# Design review: a nanobody against the IS66 accessory protein TnpB

The target was the bacterial IS66 family insertion sequence element accessory protein TnpB.

Target sequence: MIAADLANVQVWVATTPVDMRKSFDGLAEVVRSFLGHDPLSGSLFVFRNKGGHLVKILWWDRDGLAIYYKRLERGEFQFPRTGKPVIEISPEQLLRLLSGLNVKASKVA

Starting nanobody, numbered sequentially rather than by an antibody scheme: QLQLVESGGGLVQAGGSMRLSCAASRNVADEIVGWHRQAPGKQRELVAKIYKDYIDYADSVKGRFTISRDNTKNTVYLQMNSLKVEDTAVYYCAALRMESLESYWGQGTQVTVSS

All structures here were modeled, so every effect on binding should be read as a prediction and not a measurement.

## The CDR3 loop

The first mutant, A94H, placed an imidazole ring near the start of the nanobody's CDR3 and was predicted to weaken binding. Neither it nor the starting nanobody could be positioned reliably on the target, so there were no contacts to explain the difference. The starting sequence remained the baseline.

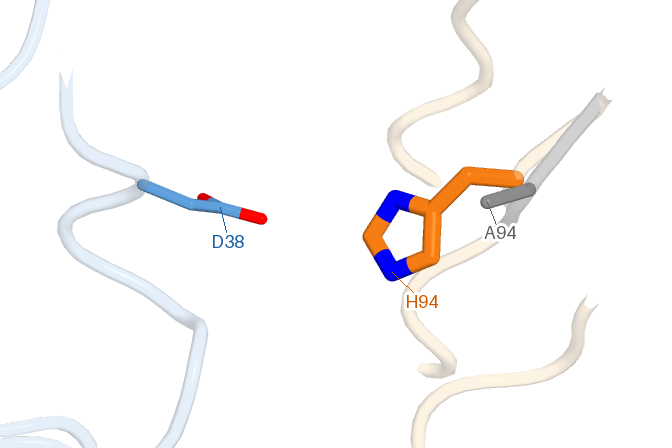
A94H near target D38, with the earlier binder overlaid on the mutant's pose, the old side chain in gray, the new one in orange and the target residue in blue. Throughout, dashed lines are the polar contacts of just the one model drawn; the text follows the consensus of the predictions, so the two can differ.

E99P, farther along CDR3, was favored by the calculation. The nanobody now took up a defined position, with P99 resting against target V18 and forming a main-chain hydrogen bond to the backbone of target D19. Proline restricts backbone rotation and may have held the loop in a shape suited to that pairing, although removing the glutamate's charge could also have helped. E99P was carried forward.

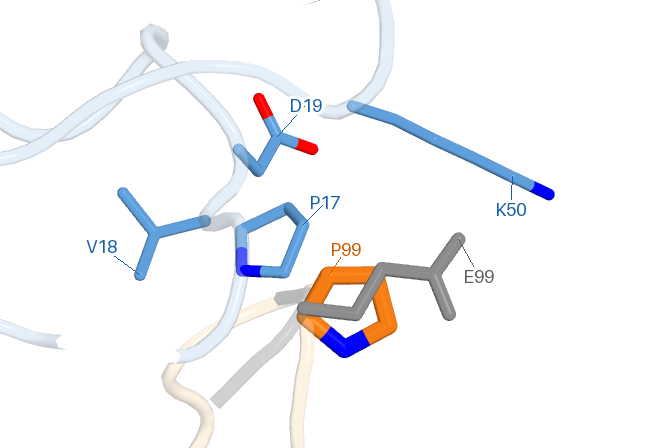
E99P with target residues P17, V18, D19 and K50.

L96I, also in CDR3, was predicted to weaken binding greatly. The leucine had lain against V30 and F34, hydrophobic residues on a target helix, whereas the mutant had no dependable binding geometry. Isoleucine is similarly hydrophobic but branches closer to the backbone, which suggested that shape mattered in this version of the nanobody.

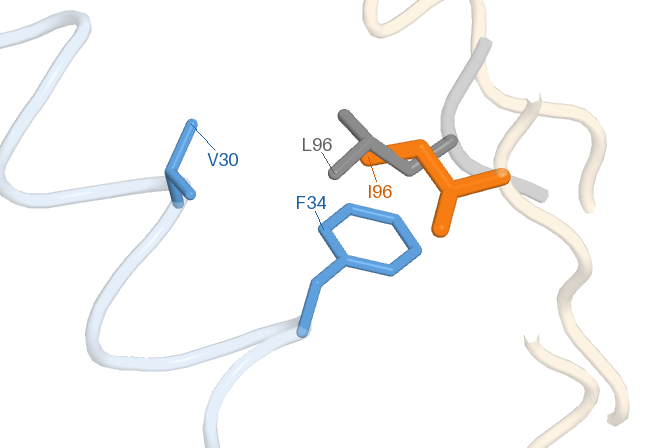
L96I beside target V30 and F34.

## CDR2 and the helix-facing side of CDR3

The calculation strongly disfavored Y54H in CDR2. In the baseline, the tyrosine covered G83, K84 and P85 of a target loop; with histidine, the placement of the whole nanobody became uncertain. The smaller, more polar ring was probably a poorer partner for the proline and the backbone around it.

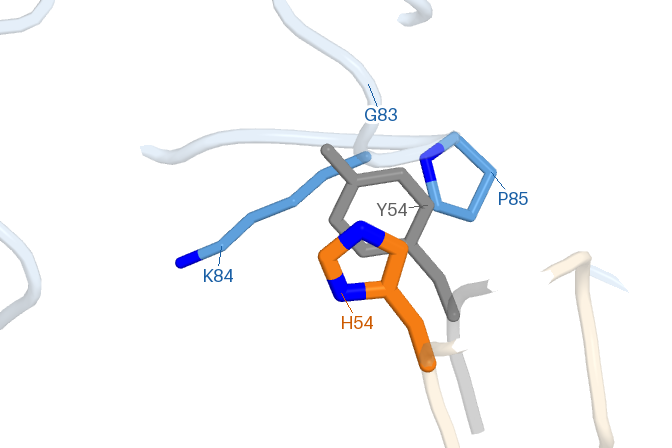
Y54H at the target loop residues G83, K84 and P85.

A large loss of binding was predicted for L96K in CDR3. The leucine's packing against target V30 and F34 gave way to a complex with no settled arrangement. Burying a charged amino group on this nonpolar patch would be costly, which was a plausible cause. The baseline still carried only E99P.

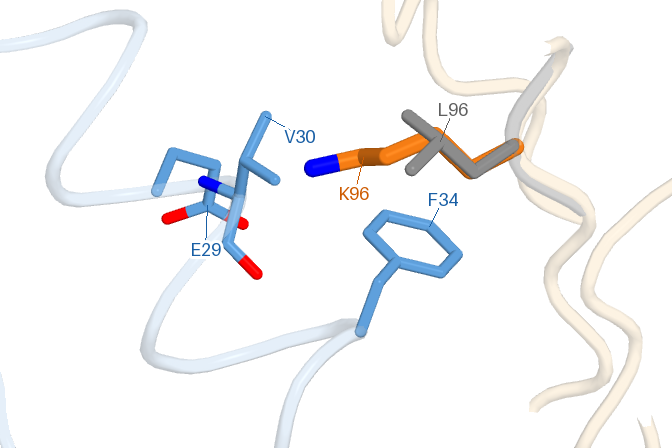
L96K overlaid on the earlier design's pose, with target E29, V30 and F34.

Y51W+D53S changed two CDR2 residues together and was predicted to strengthen binding. Y51 had reached only target P85, while W51 spread across target T16, G83, K84 and P85. Nearby, the nanobody's Y54 gave up its contact with target G83. Position 53 made no lasting contact as either aspartate or serine. The larger indole, bridging two target loops, was the likelier source of the gain, but neither substitution was tested alone. Both entered the baseline.

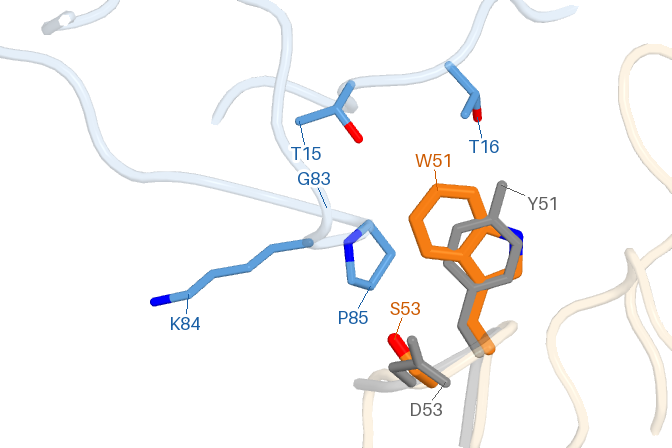
Y51W+D53S with target T15, T16, G83, K84 and P85.

The CDR3 pair L96W+L101N was heavily disfavored by the calculation. L96 had been in contact with target V30 and F34, and L101 with target V18, K22 and V30; the mutant could not be placed with confidence. Tryptophan may have crowded the helix, or asparagine may have fitted its site poorly, and the two effects could not be separated.

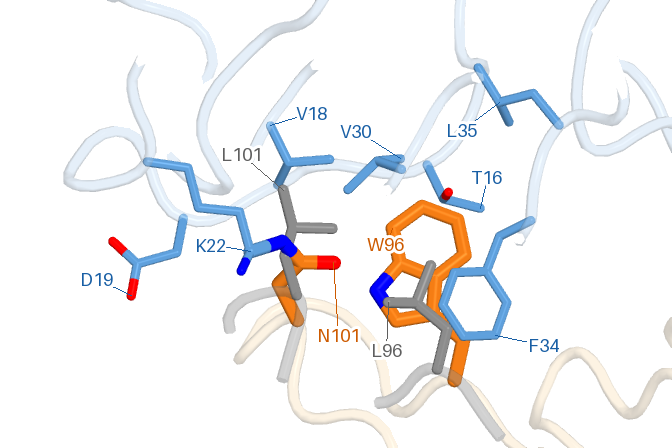
L96W+L101N among target residues including V18, K22, V30 and F34.

K49G+L96R, spanning CDR2 and CDR3, was predicted to weaken binding sharply. The baseline's K49 donated a hydrogen bond to the backbone of target L35, close to where L96 met target V30 and F34. No reliable complex emerged for the mutant. Glycine removed the donor side chain while arginine brought charge to a hydrophobic patch, and either could have been responsible.

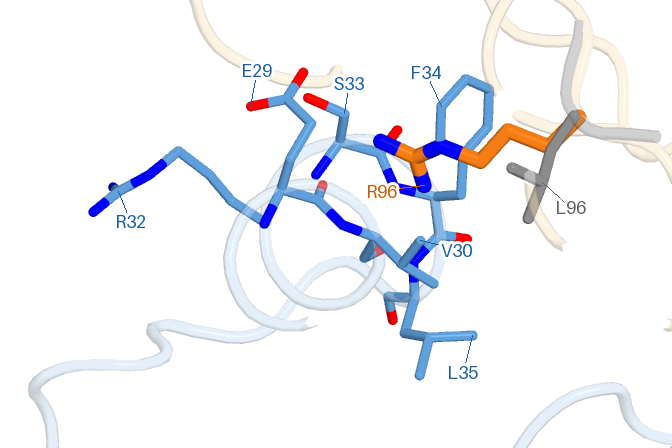
L96R from this mutant, overlaid on the earlier design's pose near target residues including V30, S33, F34 and L35.

With A95W in CDR3, predicted binding weakened substantially. The alanine had only grazed target F34, and replacing it left the nanobody without a well-defined position. Such light contact did not necessarily mean spare room: the indole may have disturbed the loop or its approach to the helix. The baseline stayed at Y51W+D53S+E99P.

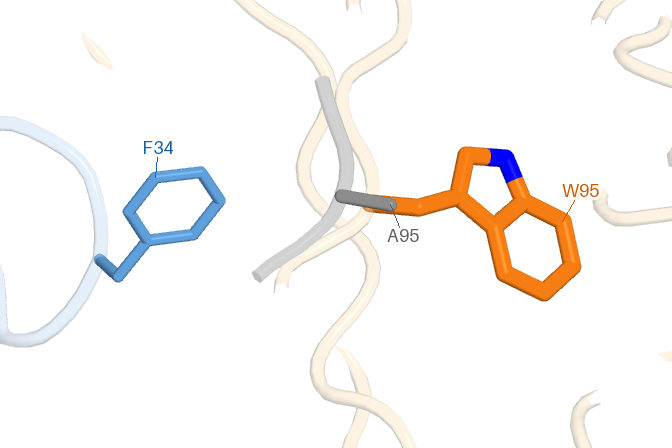
A95W next to target F34.

## The middle and flanks of CDR3

The calculation favored R97N. Neither arginine nor asparagine at this CDR3 position touched the target consistently, and elsewhere the nanobody lost the packing of W51 against target T16 and of P99 against target V18. The contacts therefore did not explain the gain, though a change in loop conformation or charge was possible. R97N joined the baseline.

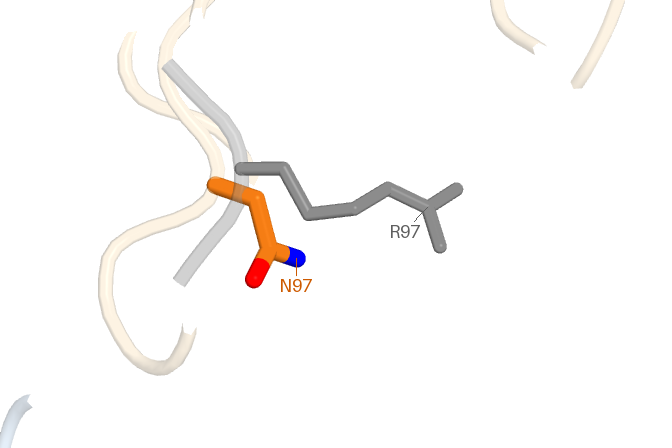
R97N, with no target residue near enough to be drawn.

L101I was predicted to weaken binding by a wide margin. Isoleucine met the same target residues as leucine, namely V18, K22 and V30, so no missing partner accounted for the result. It may have fitted less comfortably between them, since touching the same residues does not guarantee equally good packing.

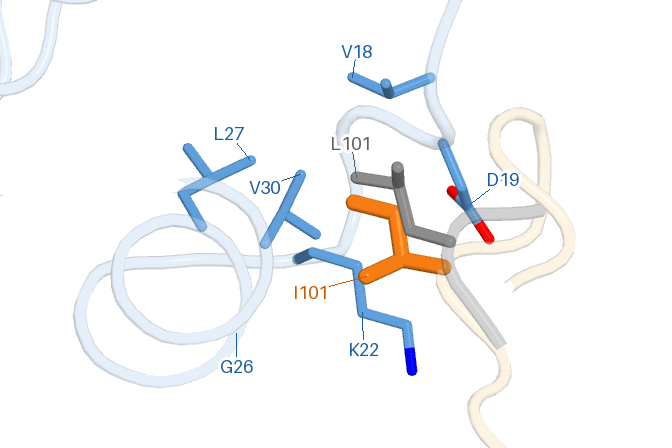
L101I with target V18, D19, K22, G26, L27 and V30.

A95V was strongly disfavored by the calculation. Valine, like alanine, only brushed target F34, leaving the penalty without a clear cause at the interface. Taken with A95W, the result suggested that nanobody position 95 had little tolerance for added bulk, and alanine was kept.

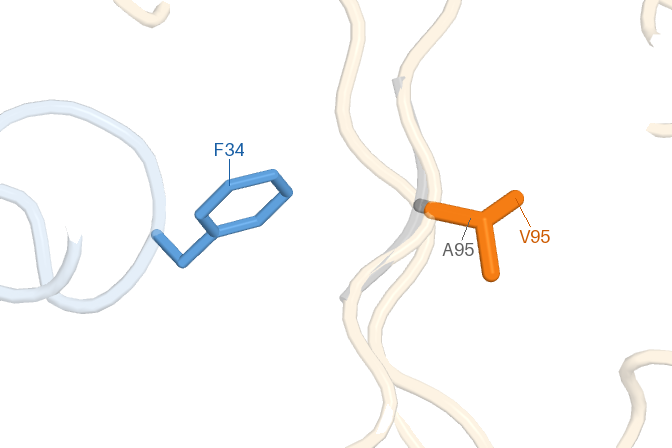
A95V beside target F34.

## CDR2 between the target helix and the P85 loop

For K49H+Y54H, the prediction was much weaker binding. H49 formed a hydrogen bond to the backbone of target F34, replacing the lysine's bond to target L35, while H54 kept the tyrosine's contacts with target K84 and P85. The histidines may have offered less reach at 49 and less packing surface at 54. Y54H had already been disfavored alone in an earlier baseline, so the share due to K49H was unknown.

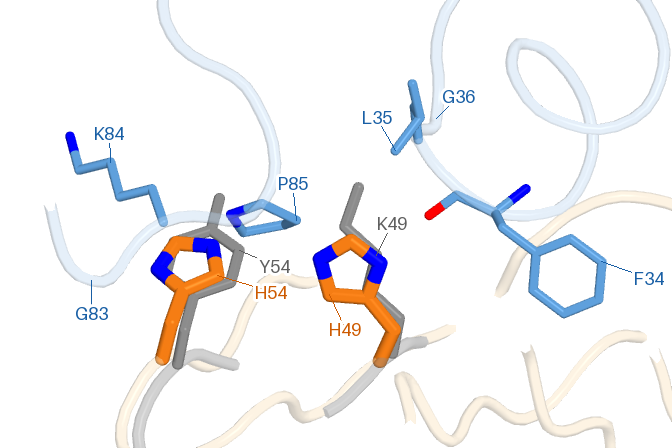
K49H+Y54H with target F34, L35, G36, G83, K84 and P85.

W51S was predicted to weaken binding severely. The tryptophan had lain across target G83, K84 and P85, and with serine the model no longer settled on a binding mode. Both tyrosine and tryptophan had supported a defined complex here, so this stretch of target loop appeared to need a broad ring against it.

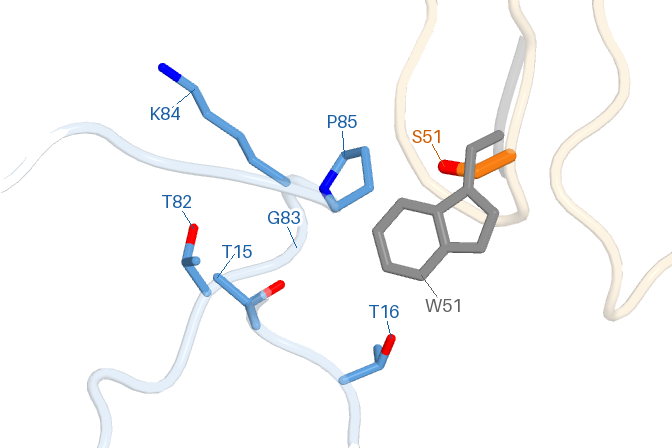
W51S near target T15, T16 and T82 through P85.

The calculation heavily disfavored K49L. The lysine's hydrogen bond to the backbone of target L35 was replaced by only a glancing contact with target F34. A leucine side chain cannot donate a hydrogen bond, and histidine had bonded to a different residue, so both mutants were consistent with a need for a long donor able to reach L35. None of these CDR2 mutants altered the baseline.

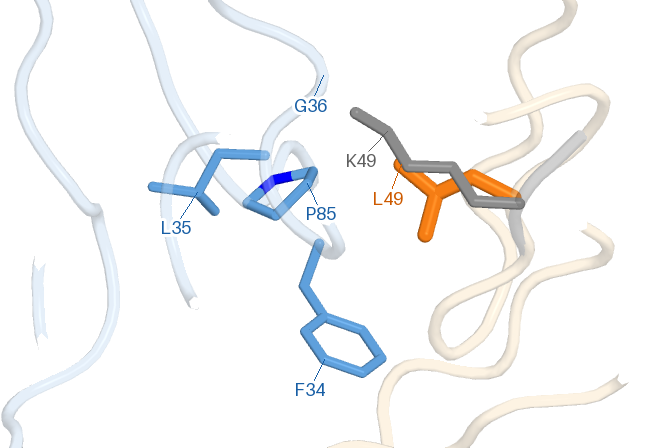
K49L with target F34, L35, G36 and P85.

## CDR1 and the CDR3 contacts around target V30

L96K was tried again, now on the Y51W+D53S+R97N+E99P baseline, and was predicted to weaken binding greatly. As before, the leucine had sat against target V30 and F34, and the lysine mutant lacked a trustworthy placement. The repeat supported the inference that this patch did not accommodate a positive charge.

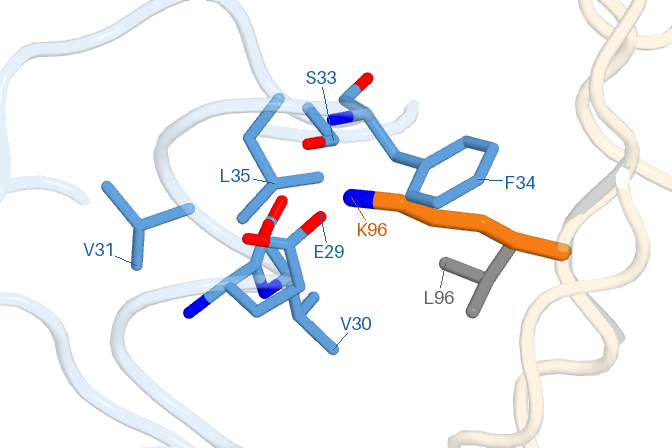
L96K overlaid on the earlier design's pose, with target residues including E29, V30, S33 and F34.

E31Y+L96I combined a CDR1 substitution with one in CDR3 and was favored by the calculation. Position 31 had no persistent target contact before or after, and I96 retained the leucine's packing against target V30 and F34. Around them, the nanobody's M98 gained contact with target V30 and its P99 with target T16, while its I32 lost contact with target F34.

L96I alone had been strongly disfavored earlier, so its effect appeared to depend on the surrounding sequence. E31Y might have helped the loops adjust, but Y51W, D53S and R97N had also arrived in the meantime, and no mutant isolated the cause. Both substitutions were carried forward.

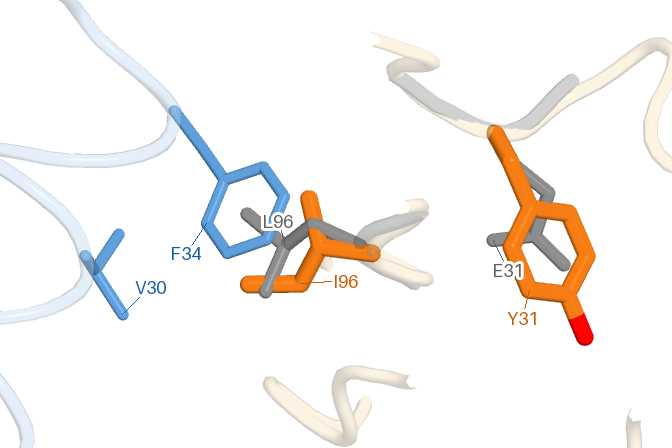
E31Y+L96I with target V30 and F34.

L101T in CDR3 was predicted to strengthen binding. The threonine kept the leucine's contact with target K22, gave up target V18 and V30, and added a hydrogen bond to the backbone of target D19. Elsewhere in the nanobody, I32 regained target F34 and W51 regained target T16. The salt bridge from framework R44 to target E29 disappeared, as did the packing of I96 against target V30 and of M98 against target T16.

Threonine branches at the same carbon as isoleucine, so branching alone could not explain the penalty for L101I. A smaller side chain with a hydroxyl probably suited this site beside the target's loop backbone. L101T was retained.

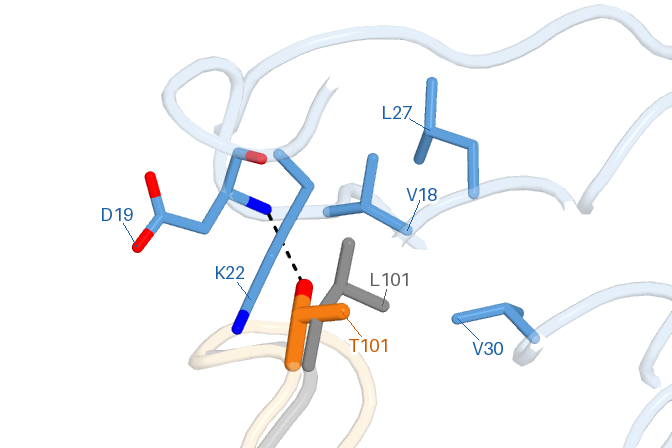
L101T with target V18, D19, K22, L27 and V30.

## The whole interface

The best design was E31Y+Y51W+D53S+L96I+R97N+E99P+L101T. It was predicted to bind far more strongly than the starting nanobody, and its interface was modeled with confidence.

Final sequence: QLQLVESGGGLVQAGGSMRLSCAASRNVADYIVGWHRQAPGKQRELVAKIWKSYIDYADSVKGRFTISRDNTKNTVYLQMNSLKVEDTAVYYCAAINMPSTESYWGQGTQVTVSS

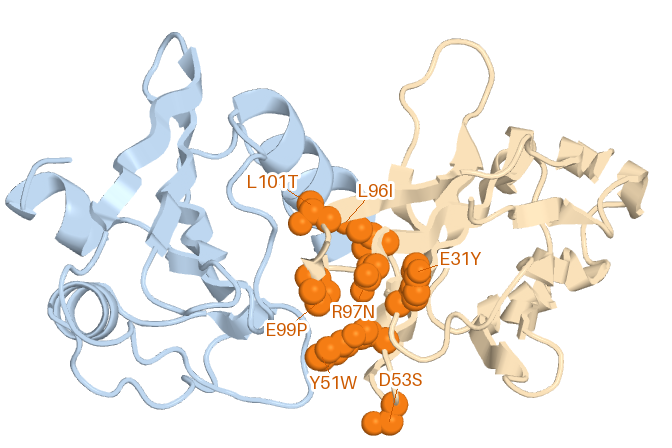
The whole final complex, with the target in pale blue, the nanobody in pale orange and the side chains that differ from the start as orange spheres.

On the target helix, the predictions favored a mostly nonpolar cover. Nanobody I32, A94, I96 and S103 surrounded target F34, and M98 lay against target V30. Framework H36 and W105 met target S33, with H36 also bonding to its backbone. Position 96 suited a medium aliphatic side chain, either leucine or, in the later sequence, isoleucine. At the end of the helix, the preferred partner for the backbone of target L35 was the long donor K49.

On the target loops, the calculation favored broad rings and backbone hydrogen bonds. Nanobody W51 and Y54 shared target K84 and P85, with W51 extending to target G83 and T16. Proline at 99 and a small polar threonine at 101 both engaged the backbone of target D19. The nanobody's Y31, S53 and N97 came from favored mutants but had no steady contacts, so any contribution was probably indirect.

The predictions argued against histidine at nanobody position 94, extra bulk at 95, positive charge at 96, a small side chain at 51, histidine at 54, leucine at 49 and isoleucine at 101. Glycine or histidine at 49, tryptophan at 96 and asparagine at 101 appeared only in disfavored pairs, which made the case against each less certain. Even exchanging leucine for isoleucine could shift predicted binding greatly, so conservative substitutions were best judged in the exact sequence that would carry them.